Designing a minibinder for a DUF2281 domain-containing protein

The target is a DUF2281 domain-containing protein, or possibly one domain of it, with this sequence: MNEDNSKRIWAYMQKAGDRLAGKLPPSRHHPKGRNPYAHIAICVRSKFEMTYKEIPDERIDEVIEYIEHLVQNPS

The 91-residue minibinder starts from this sequence: SEAEKEEYLYAIYDISSIVLSNKELKLLKNEIESAKEKTLKVYKNAAVKILSKYVSIEELKQGKKGVKGYKDEKERKFFKKLFDEAIKKKQ

Structure prediction before any mutation:
């Protein structure tokens, strides 16, 4: 992504993390609770097989849609 | 304990994923796996080294905001120090 789009996605991911706070179930490796900001970054990396900064600009709407899905389906 | 050490190691990889590329995260994993001592201090220092080398100060400050995602005070303190050390190393 170009610099403007990377900043835009970063801001969106931060707001999504705020929305997920307190909603993620614990896991075996995170018995004290999972970090929602890390969770979003990990899921985006897993879905697109690259960090958000490396995703092509034409796919920005796909990234936003996936992040919205993550917020609506905490798991 | 060994369980707590493992929990912190997974958390180090998780929070580093906010700012590191896949290639850079692999470098972090290699740094930790090659270490002679398997202690939390060594794991933290490895993360500080990789973060300071590959991540800009601006991105480190943004990634540090993710520390608020940890509710446990001991974890928050550990990761706040980790990011602060990485920022200081770049200055």
């Amino acid at each position: 992504m170009n610099e403007d789009n990377s900043k835009r996605i970063w801001a969106y991911m931060q707001k999504a993390g705020d929305r997920l706070a307190g909603k993620l179930p614990p896991s075996r490796h995170h018995p004290k609770g999972r970090n929602p900001y890390a969770h979003i970054a990990i899921c985006v990396r897993s879905k697109f097989e690259m960090t958000y900064k490396e995703i092509p600009d034409e796919r920005i709407d796909e990234v936003i849609e996936y992040i919205e899905h993550l917020v609506q389906n905490p798991s | 304990s060994e369980a707590e050490k493992e929990e912190y190691l997974y958390a180090i990889y998780d929070i580093s994923s906010i700012v590191l590329s896949n290639k850079e995260l692999k470098l972090l994993k290699n740094e930790i796996e090659s270490a002679k001592e398997k202690t939390l201090k060594v794991y933290k220092n490895a993360a500080v080294k990789i973060l300071s080398k590959y991540v800009s100060i601006e991105e480190l400050k943004q990634g540090k905001k993710g520390v608020k995602g940890y509710k446990d005070e001991k974890e928050r303190k550990f990761f706040k120090k980790l990011f602060d050390e990485a920022i200081k190393k770049k200055q």

The site on the target combines helical residues, including W10, Y37, A38, A41, I42, R45 and K53, with loops carrying H29 to K32, N35 and E49. All structures here, and all verdicts on whether binding rises, falls or holds, are computed rather than measured. Each variant is made from and compared with the parent sequence, the best design so far.

Is G to A at position 66 predicted to be enhancing, neutral or detrimental for affinity? Enhancing. This residue in binder helix 4 keeps its backbone hydrogen bond to target N35 and now also rests against target Y37. The added methyl group probably fills space beside the ring, and alanine suits a helix better than glycine does. This variant becomes the parent sequence.

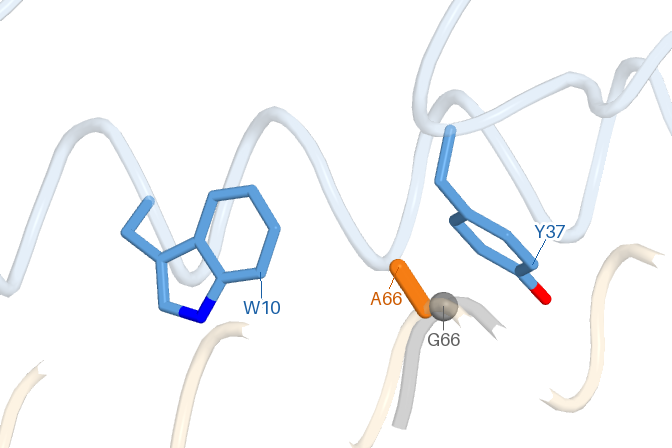
G to A at position 66, with the old side chain gray, the new one orange, and target W10 and Y37 blue. Each close-up shows one of several predicted models, with close polar atoms joined by dashes; the description keeps to bonds found in a majority of the models.

Is predicted binding lower or higher after E to K at position 85? Neither; it is essentially the same. This helix 5 position makes no lasting target contact with either charge, and the parent sequence stays.

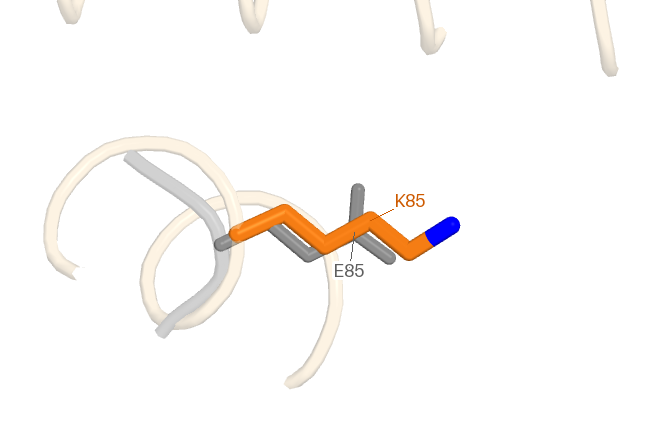
E to K at position 85, with no target residue near enough to draw.

Does the variant with Y to Q at position 10 and K to Y at position 68 outperform the parent sequence in predicted binding? No, it underperforms. Binder Q10 still lies against target H29, but position 68 loses its salt bridge to target D18 and most of its contact with target Y37. Losing the long, charged lysine is the likelier cause, though it is not tested alone.

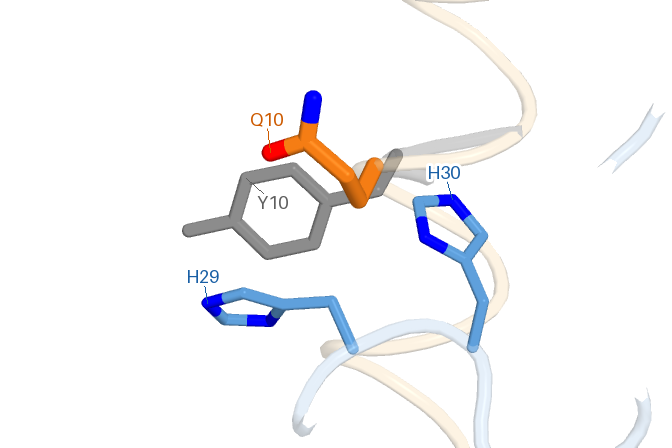
Y to Q at position 10, with target H29 and H30.

How do A to S at position 11 and I to F at position 18 affect computed affinity? They are strongly detrimental. In helix 1, binder S11 gains a hydrogen bond to target H30. Binder I18 sits against target W10, A38 and A41, whereas phenylalanine leaves A38 and reaches target M13, Y37 and Y52. Contacts with target E54 appear, but binder S17 loses its backbone bond to target R45 and binder E58 its salt bridge to target K7. The bulky ring may be shifting the whole binder.

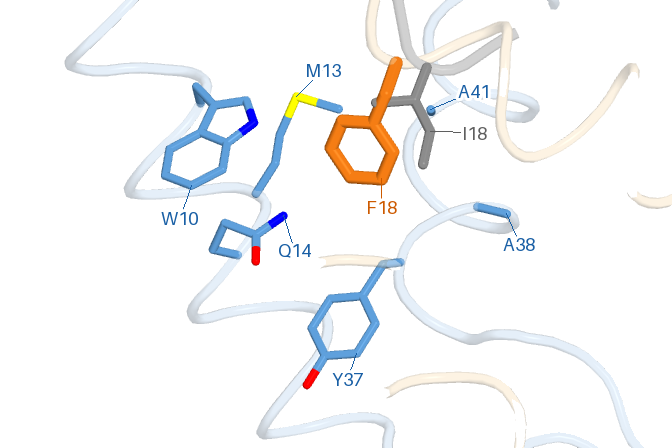
I to F at position 18, with target W10, M13, Y37, A38 and A41.

Is modelled binding lower or higher after A to S at position 11, Y to L at position 13 and Q to N at position 62? Higher, and all three are carried forward. Binder S11 hydrogen-bonds to target H30, which alanine only grazes. Position 13 still has no stable target contact, and position 62 stays against target W10. The new bond may help, but the credit cannot be assigned. The result also points to phenylalanine as the previous variant's problem.

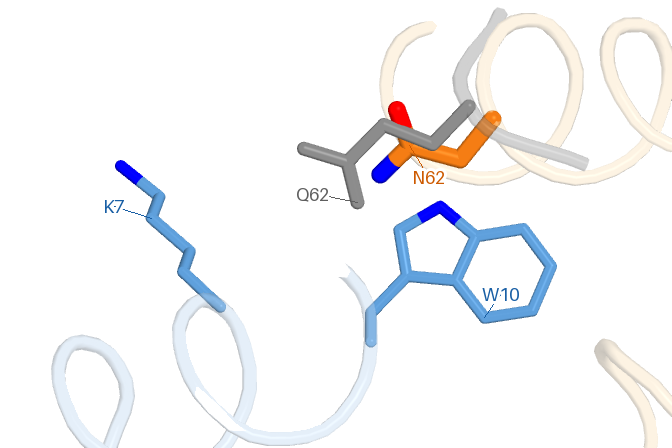
Q to N at position 62, with target K7 and W10.

Does a variant with E to S at position 6, D to V at position 14 and G to Y at position 69 outperform the parent sequence? No, it is predicted to do far worse, and no reliable bound arrangement emerges. In the parent sequence, E6 skims target H29, D14 hydrogen-bonds to target H30 and leans on target I42, and G69 lies close to target R34 through Y37. Losing the aspartate or crowding the glycine's place could each be responsible.

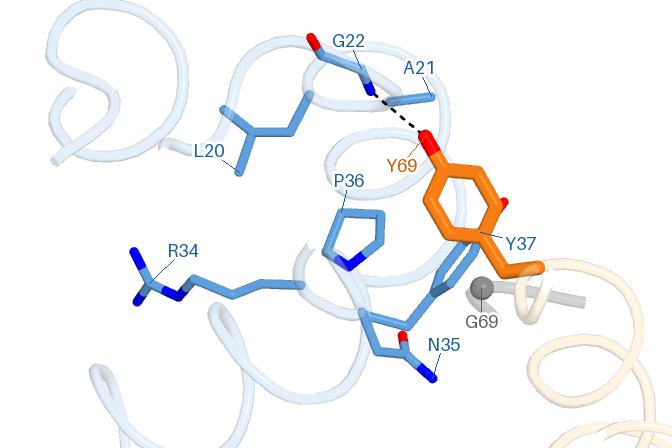
G to Y at position 69, with target R34, N35, P36 and Y37.

Are E to F at position 7, I to V at position 18 and N to W at position 62 enhancing, neutral or detrimental? Strongly detrimental to predicted affinity. Binder V18 keeps target A38 but loses target W10 and A41, suggesting that valine is too short for this nonpolar patch. Position 7 also moves from target P31 to H30, and binder D72 loses its packing against target K32, while binder W62 stays on target W10.

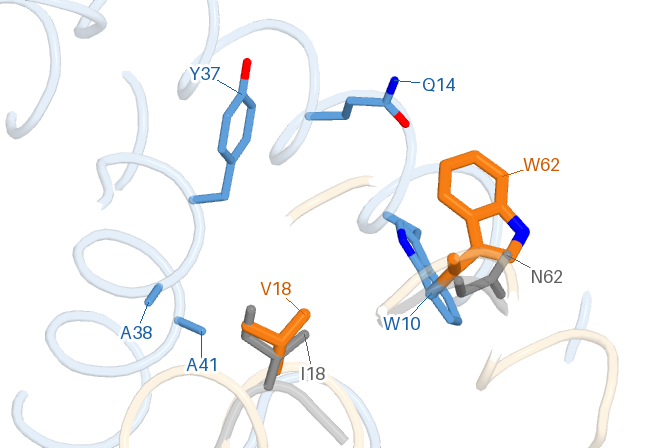
I to V at position 18 and N to W at position 62, with target W10, Y37, A38 and A41.

Is expected binding lower or higher after S to E at position 11, E to I at position 59 and D to S at position 72? Lower. Binder E11 still hydrogen-bonds to target H30. However, binder I59 offers target K53 only packing in place of a salt bridge, and loop position 72 lets go of target K32. Both lysines probably favor acidic partners.

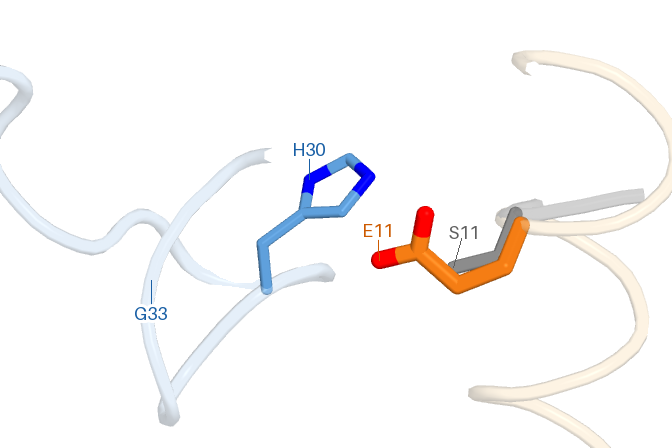
S to E at position 11, with target H30 and G33.

Does the variant with S to N at position 17 and K to T at position 68 beat the parent sequence in computed binding? No, it falls short. Binder N17 adds contact with target I42 and R45, including a hydrogen bond to the arginine, and binder I18 gains target Y37. Yet binder T68 loses the salt bridge to target D18 and hardly reaches target Y37. Removing the lysine seems to outweigh the gains.

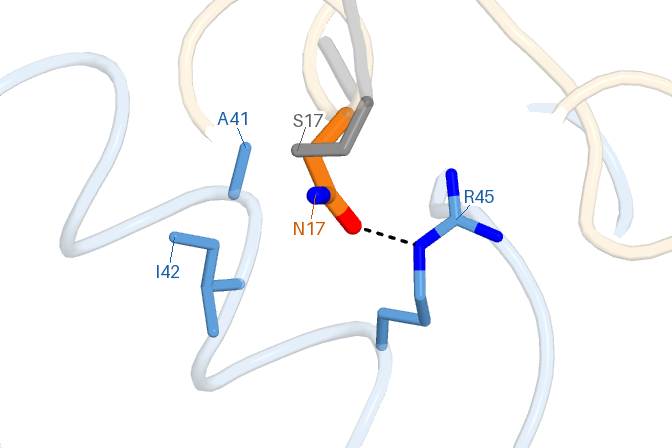
S to N at position 17, with target A41, I42 and R45.

How should the effect of K to A at position 5 on predicted affinity be classified? As neutral. Neither side chain at this helix 1 position steadily engages the target, and the substitution is not kept.

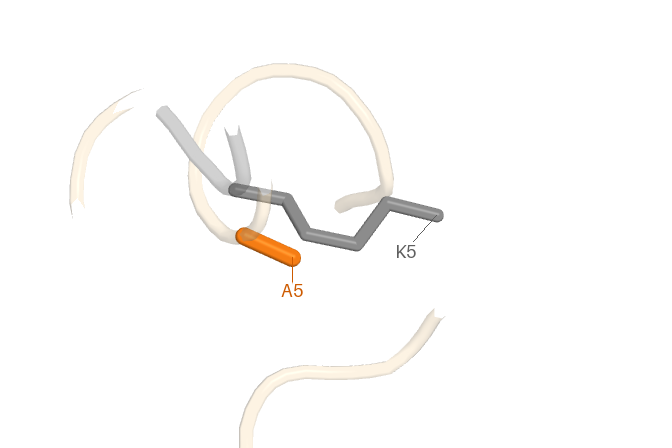
K to A at position 5, with no target residue in drawing range.

Is predicted binding lower or higher after E to D at position 59 and E to Q at position 75? Higher, and both join the parent sequence. The shorter D59 keeps the salt bridge to target K53, although binder V19 loses a backbone bond to that residue. Binder Q75 settles against target K32, which also gains a salt bridge from binder E4 and a hydrogen bond to its backbone from binder E7. That glutamate now meets target H30 too. A closer fit around this loop may explain the gain, but neither substitution is isolated.

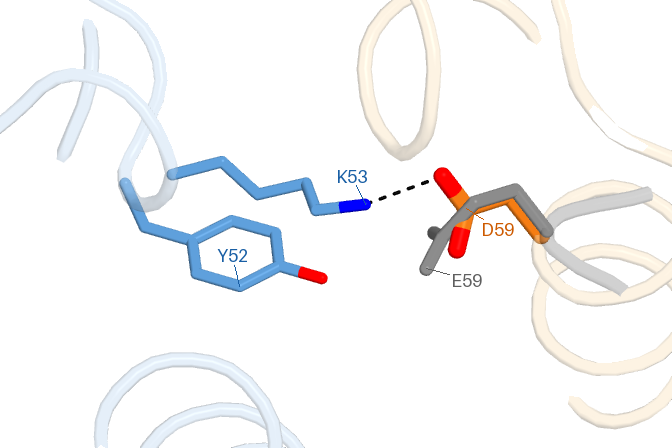
E to D at position 59, with target Y52 and K53.

Does the variant with N to V at position 22 outperform the parent sequence? No, its modelled binding is weaker. In binder helix 2, asparagine hydrogen-bonds to target R45 and the backbone of target E49. Valine merely rests against the arginine, so the polar amide appears to be what this spot needs.

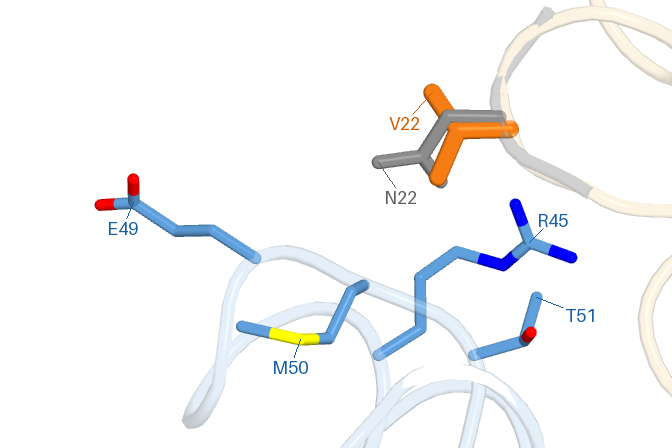
N to V at position 22, with target R45, E49, M50 and T51.

What is the predicted effect of I to V at position 18, G to N at position 69 and Y to F at position 70? Strongly detrimental, with no trustworthy complex from which to read new contacts. The substitutions shorten the side chain on target W10, A38 and A41, add bulk near target R34 through Y37, and remove a hydroxyl from the ring beside target N35. Their separate costs are unknown.

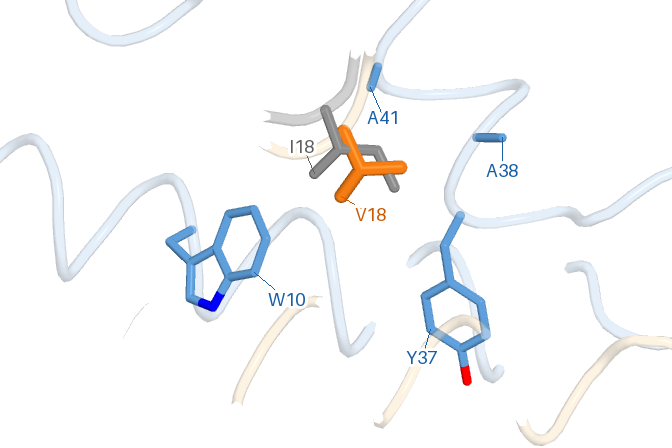
I to V at position 18, with target W10, Y37, A38 and A41.

Is computed binding lower or higher after L to I at position 27? Neither; it is about the same. Both isomers lack a persistent target contact at this helix 2 position, and leucine stays.

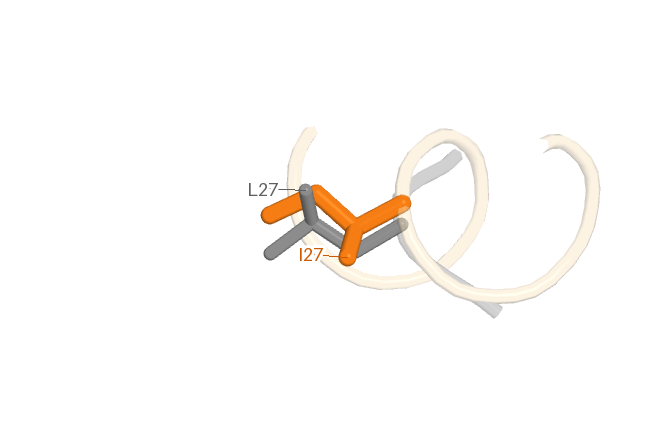
L to I at position 27, with no target residue close enough to show.

Does the variant with S to T at position 11, N to L at position 62 and G to Y at position 69 outperform the parent sequence? No, its predicted binding is far worse. Binder T11 hydrogen-bonds to target H30, which serine by now only brushes, and binder L62 stays on target W10. Binder Y69 presses against target D18, P36 and Y37, hydrogen-bonding to D18 and Y37. Meanwhile, binder E4 and E7 lose their recently gained contacts with target H30 and K32. The tyrosine may make its contacts at the expense of the fit along that loop.

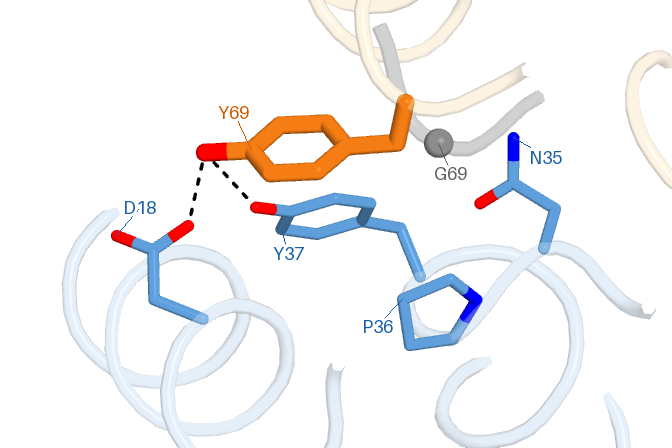
G to Y at position 69, with target D18, N35, P36 and Y37.

Are L to D at position 25 and E to W at position 58 enhancing, neutral or detrimental for modelled affinity? Detrimental. Binder D25 forms a salt bridge with target R45, which leucine scarcely meets. Binder W58 lies against target K7 and removes a negative charge near target E3. Both changes look favorable, so the contacts do not explain the result.

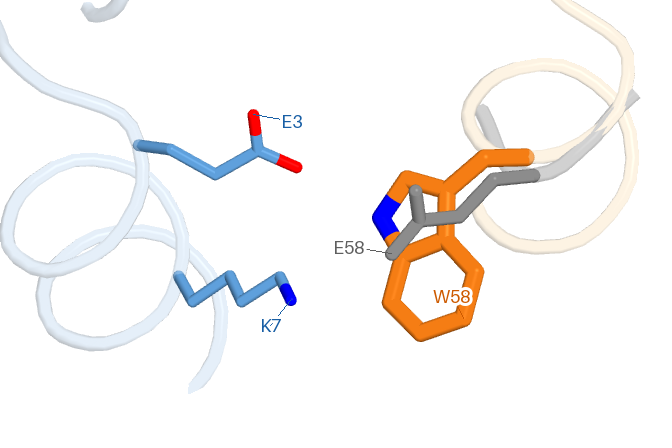
E to W at position 58, with target E3 and K7.

Is expected binding lower or higher after K to A at position 65 and K to E at position 81? Higher, and both are kept. Position 65 only grazes target Q14 before and after, and position 81 has no steady partner on the target. Binder N62, however, gains a hydrogen bond to target W10. The benefit may be indirect, through local fit or overall charge, and cannot be assigned to either substitution.

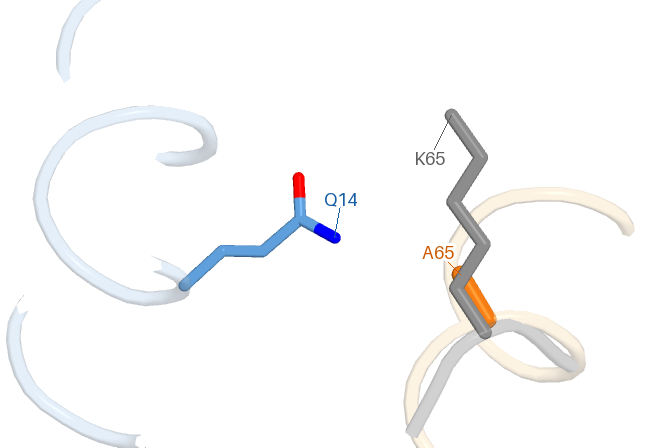
K to A at position 65, with target Q14.

Does the variant with E to L at position 7 outperform the parent sequence in predicted binding? No, it underperforms. Glutamate lies along target H30, P31 and K32 and hydrogen-bonds to the K32 backbone. Leucine keeps only the packing against target K32, and binder E4 and Q75 lose their hold on that lysine. The glutamate probably organizes this part of the interface.

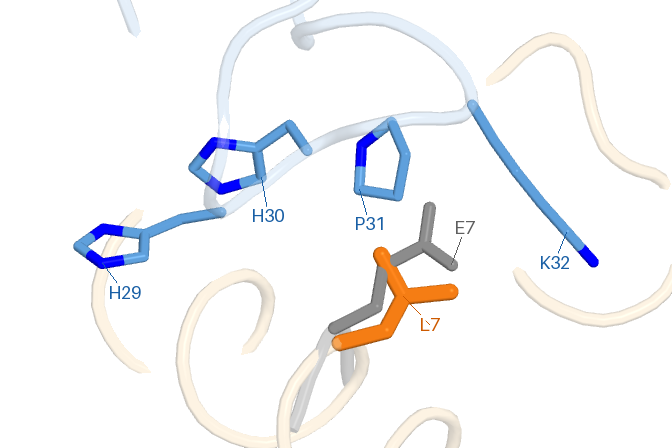
E to L at position 7, with target H29 through K32.

Is L to R at position 20 enhancing, neutral or detrimental for computed affinity? Strongly detrimental. This binder loop residue loses its backbone hydrogen bond to target R45 and only skims target R45 and T51. Binder E58 also loses its salt bridge to target K7. Repulsion between the arginines, or a reshaped loop, may displace the backbone.

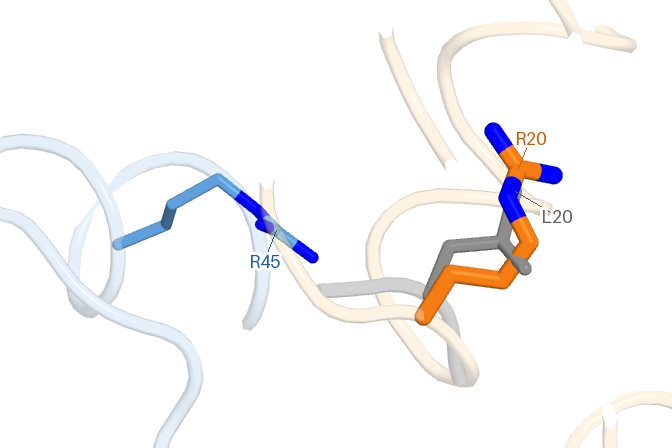
L to R at position 20, with target R45.

The best design overall carries S11, L13, D59, N62, A65, A66, Q75 and E81, and is predicted to bind far better than the start, with a confidently modelled interface. Its sequence is: SEAEKEEYLYSILDISSIVLSNKELKLLKNEIESAKEKTLKVYKNAAVKILSKYVSIEDLKNGKAAVKGYKDEKQRKFFKELFDEAIKKKQ

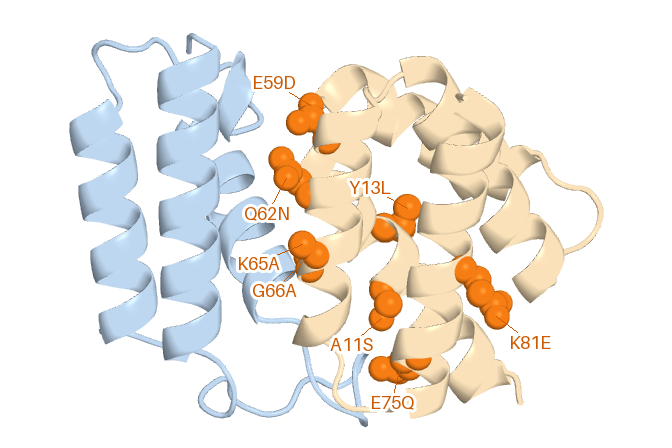
The final complex, with the target pale blue, the binder pale orange and side chains that differ from the start as orange spheres.

The predictions favor a closely fitted nonpolar center, with isoleucine at binder position 18 against target W10, Y37, A38 and A41, and alanine at position 66 against target Y37. Lysine is favored at position 68, where it still lies on target Y37, although its salt bridge to target D18 is absent from the final model.

Around this center they favor polar partners. Binder E4, E7, D72 and Q75 gather around target K32, while binder D14 bonds to target H30, binder D59 to target K53 and binder N62 to target W10. Target R45 is held by binder N22 and by backbone hydrogen bonds involving binder S17 and L20.

The predictions argue against leucine at binder position 7, valine at 22 and arginine at 20. Less directly, since these changes come in combinations, they also argue against resizing binder I18, enlarging G69, replacing K68 or removing the acids at positions 14, 59 and 72. Extra contacts alone are a poor guide, as several variants gain them and still fare worse.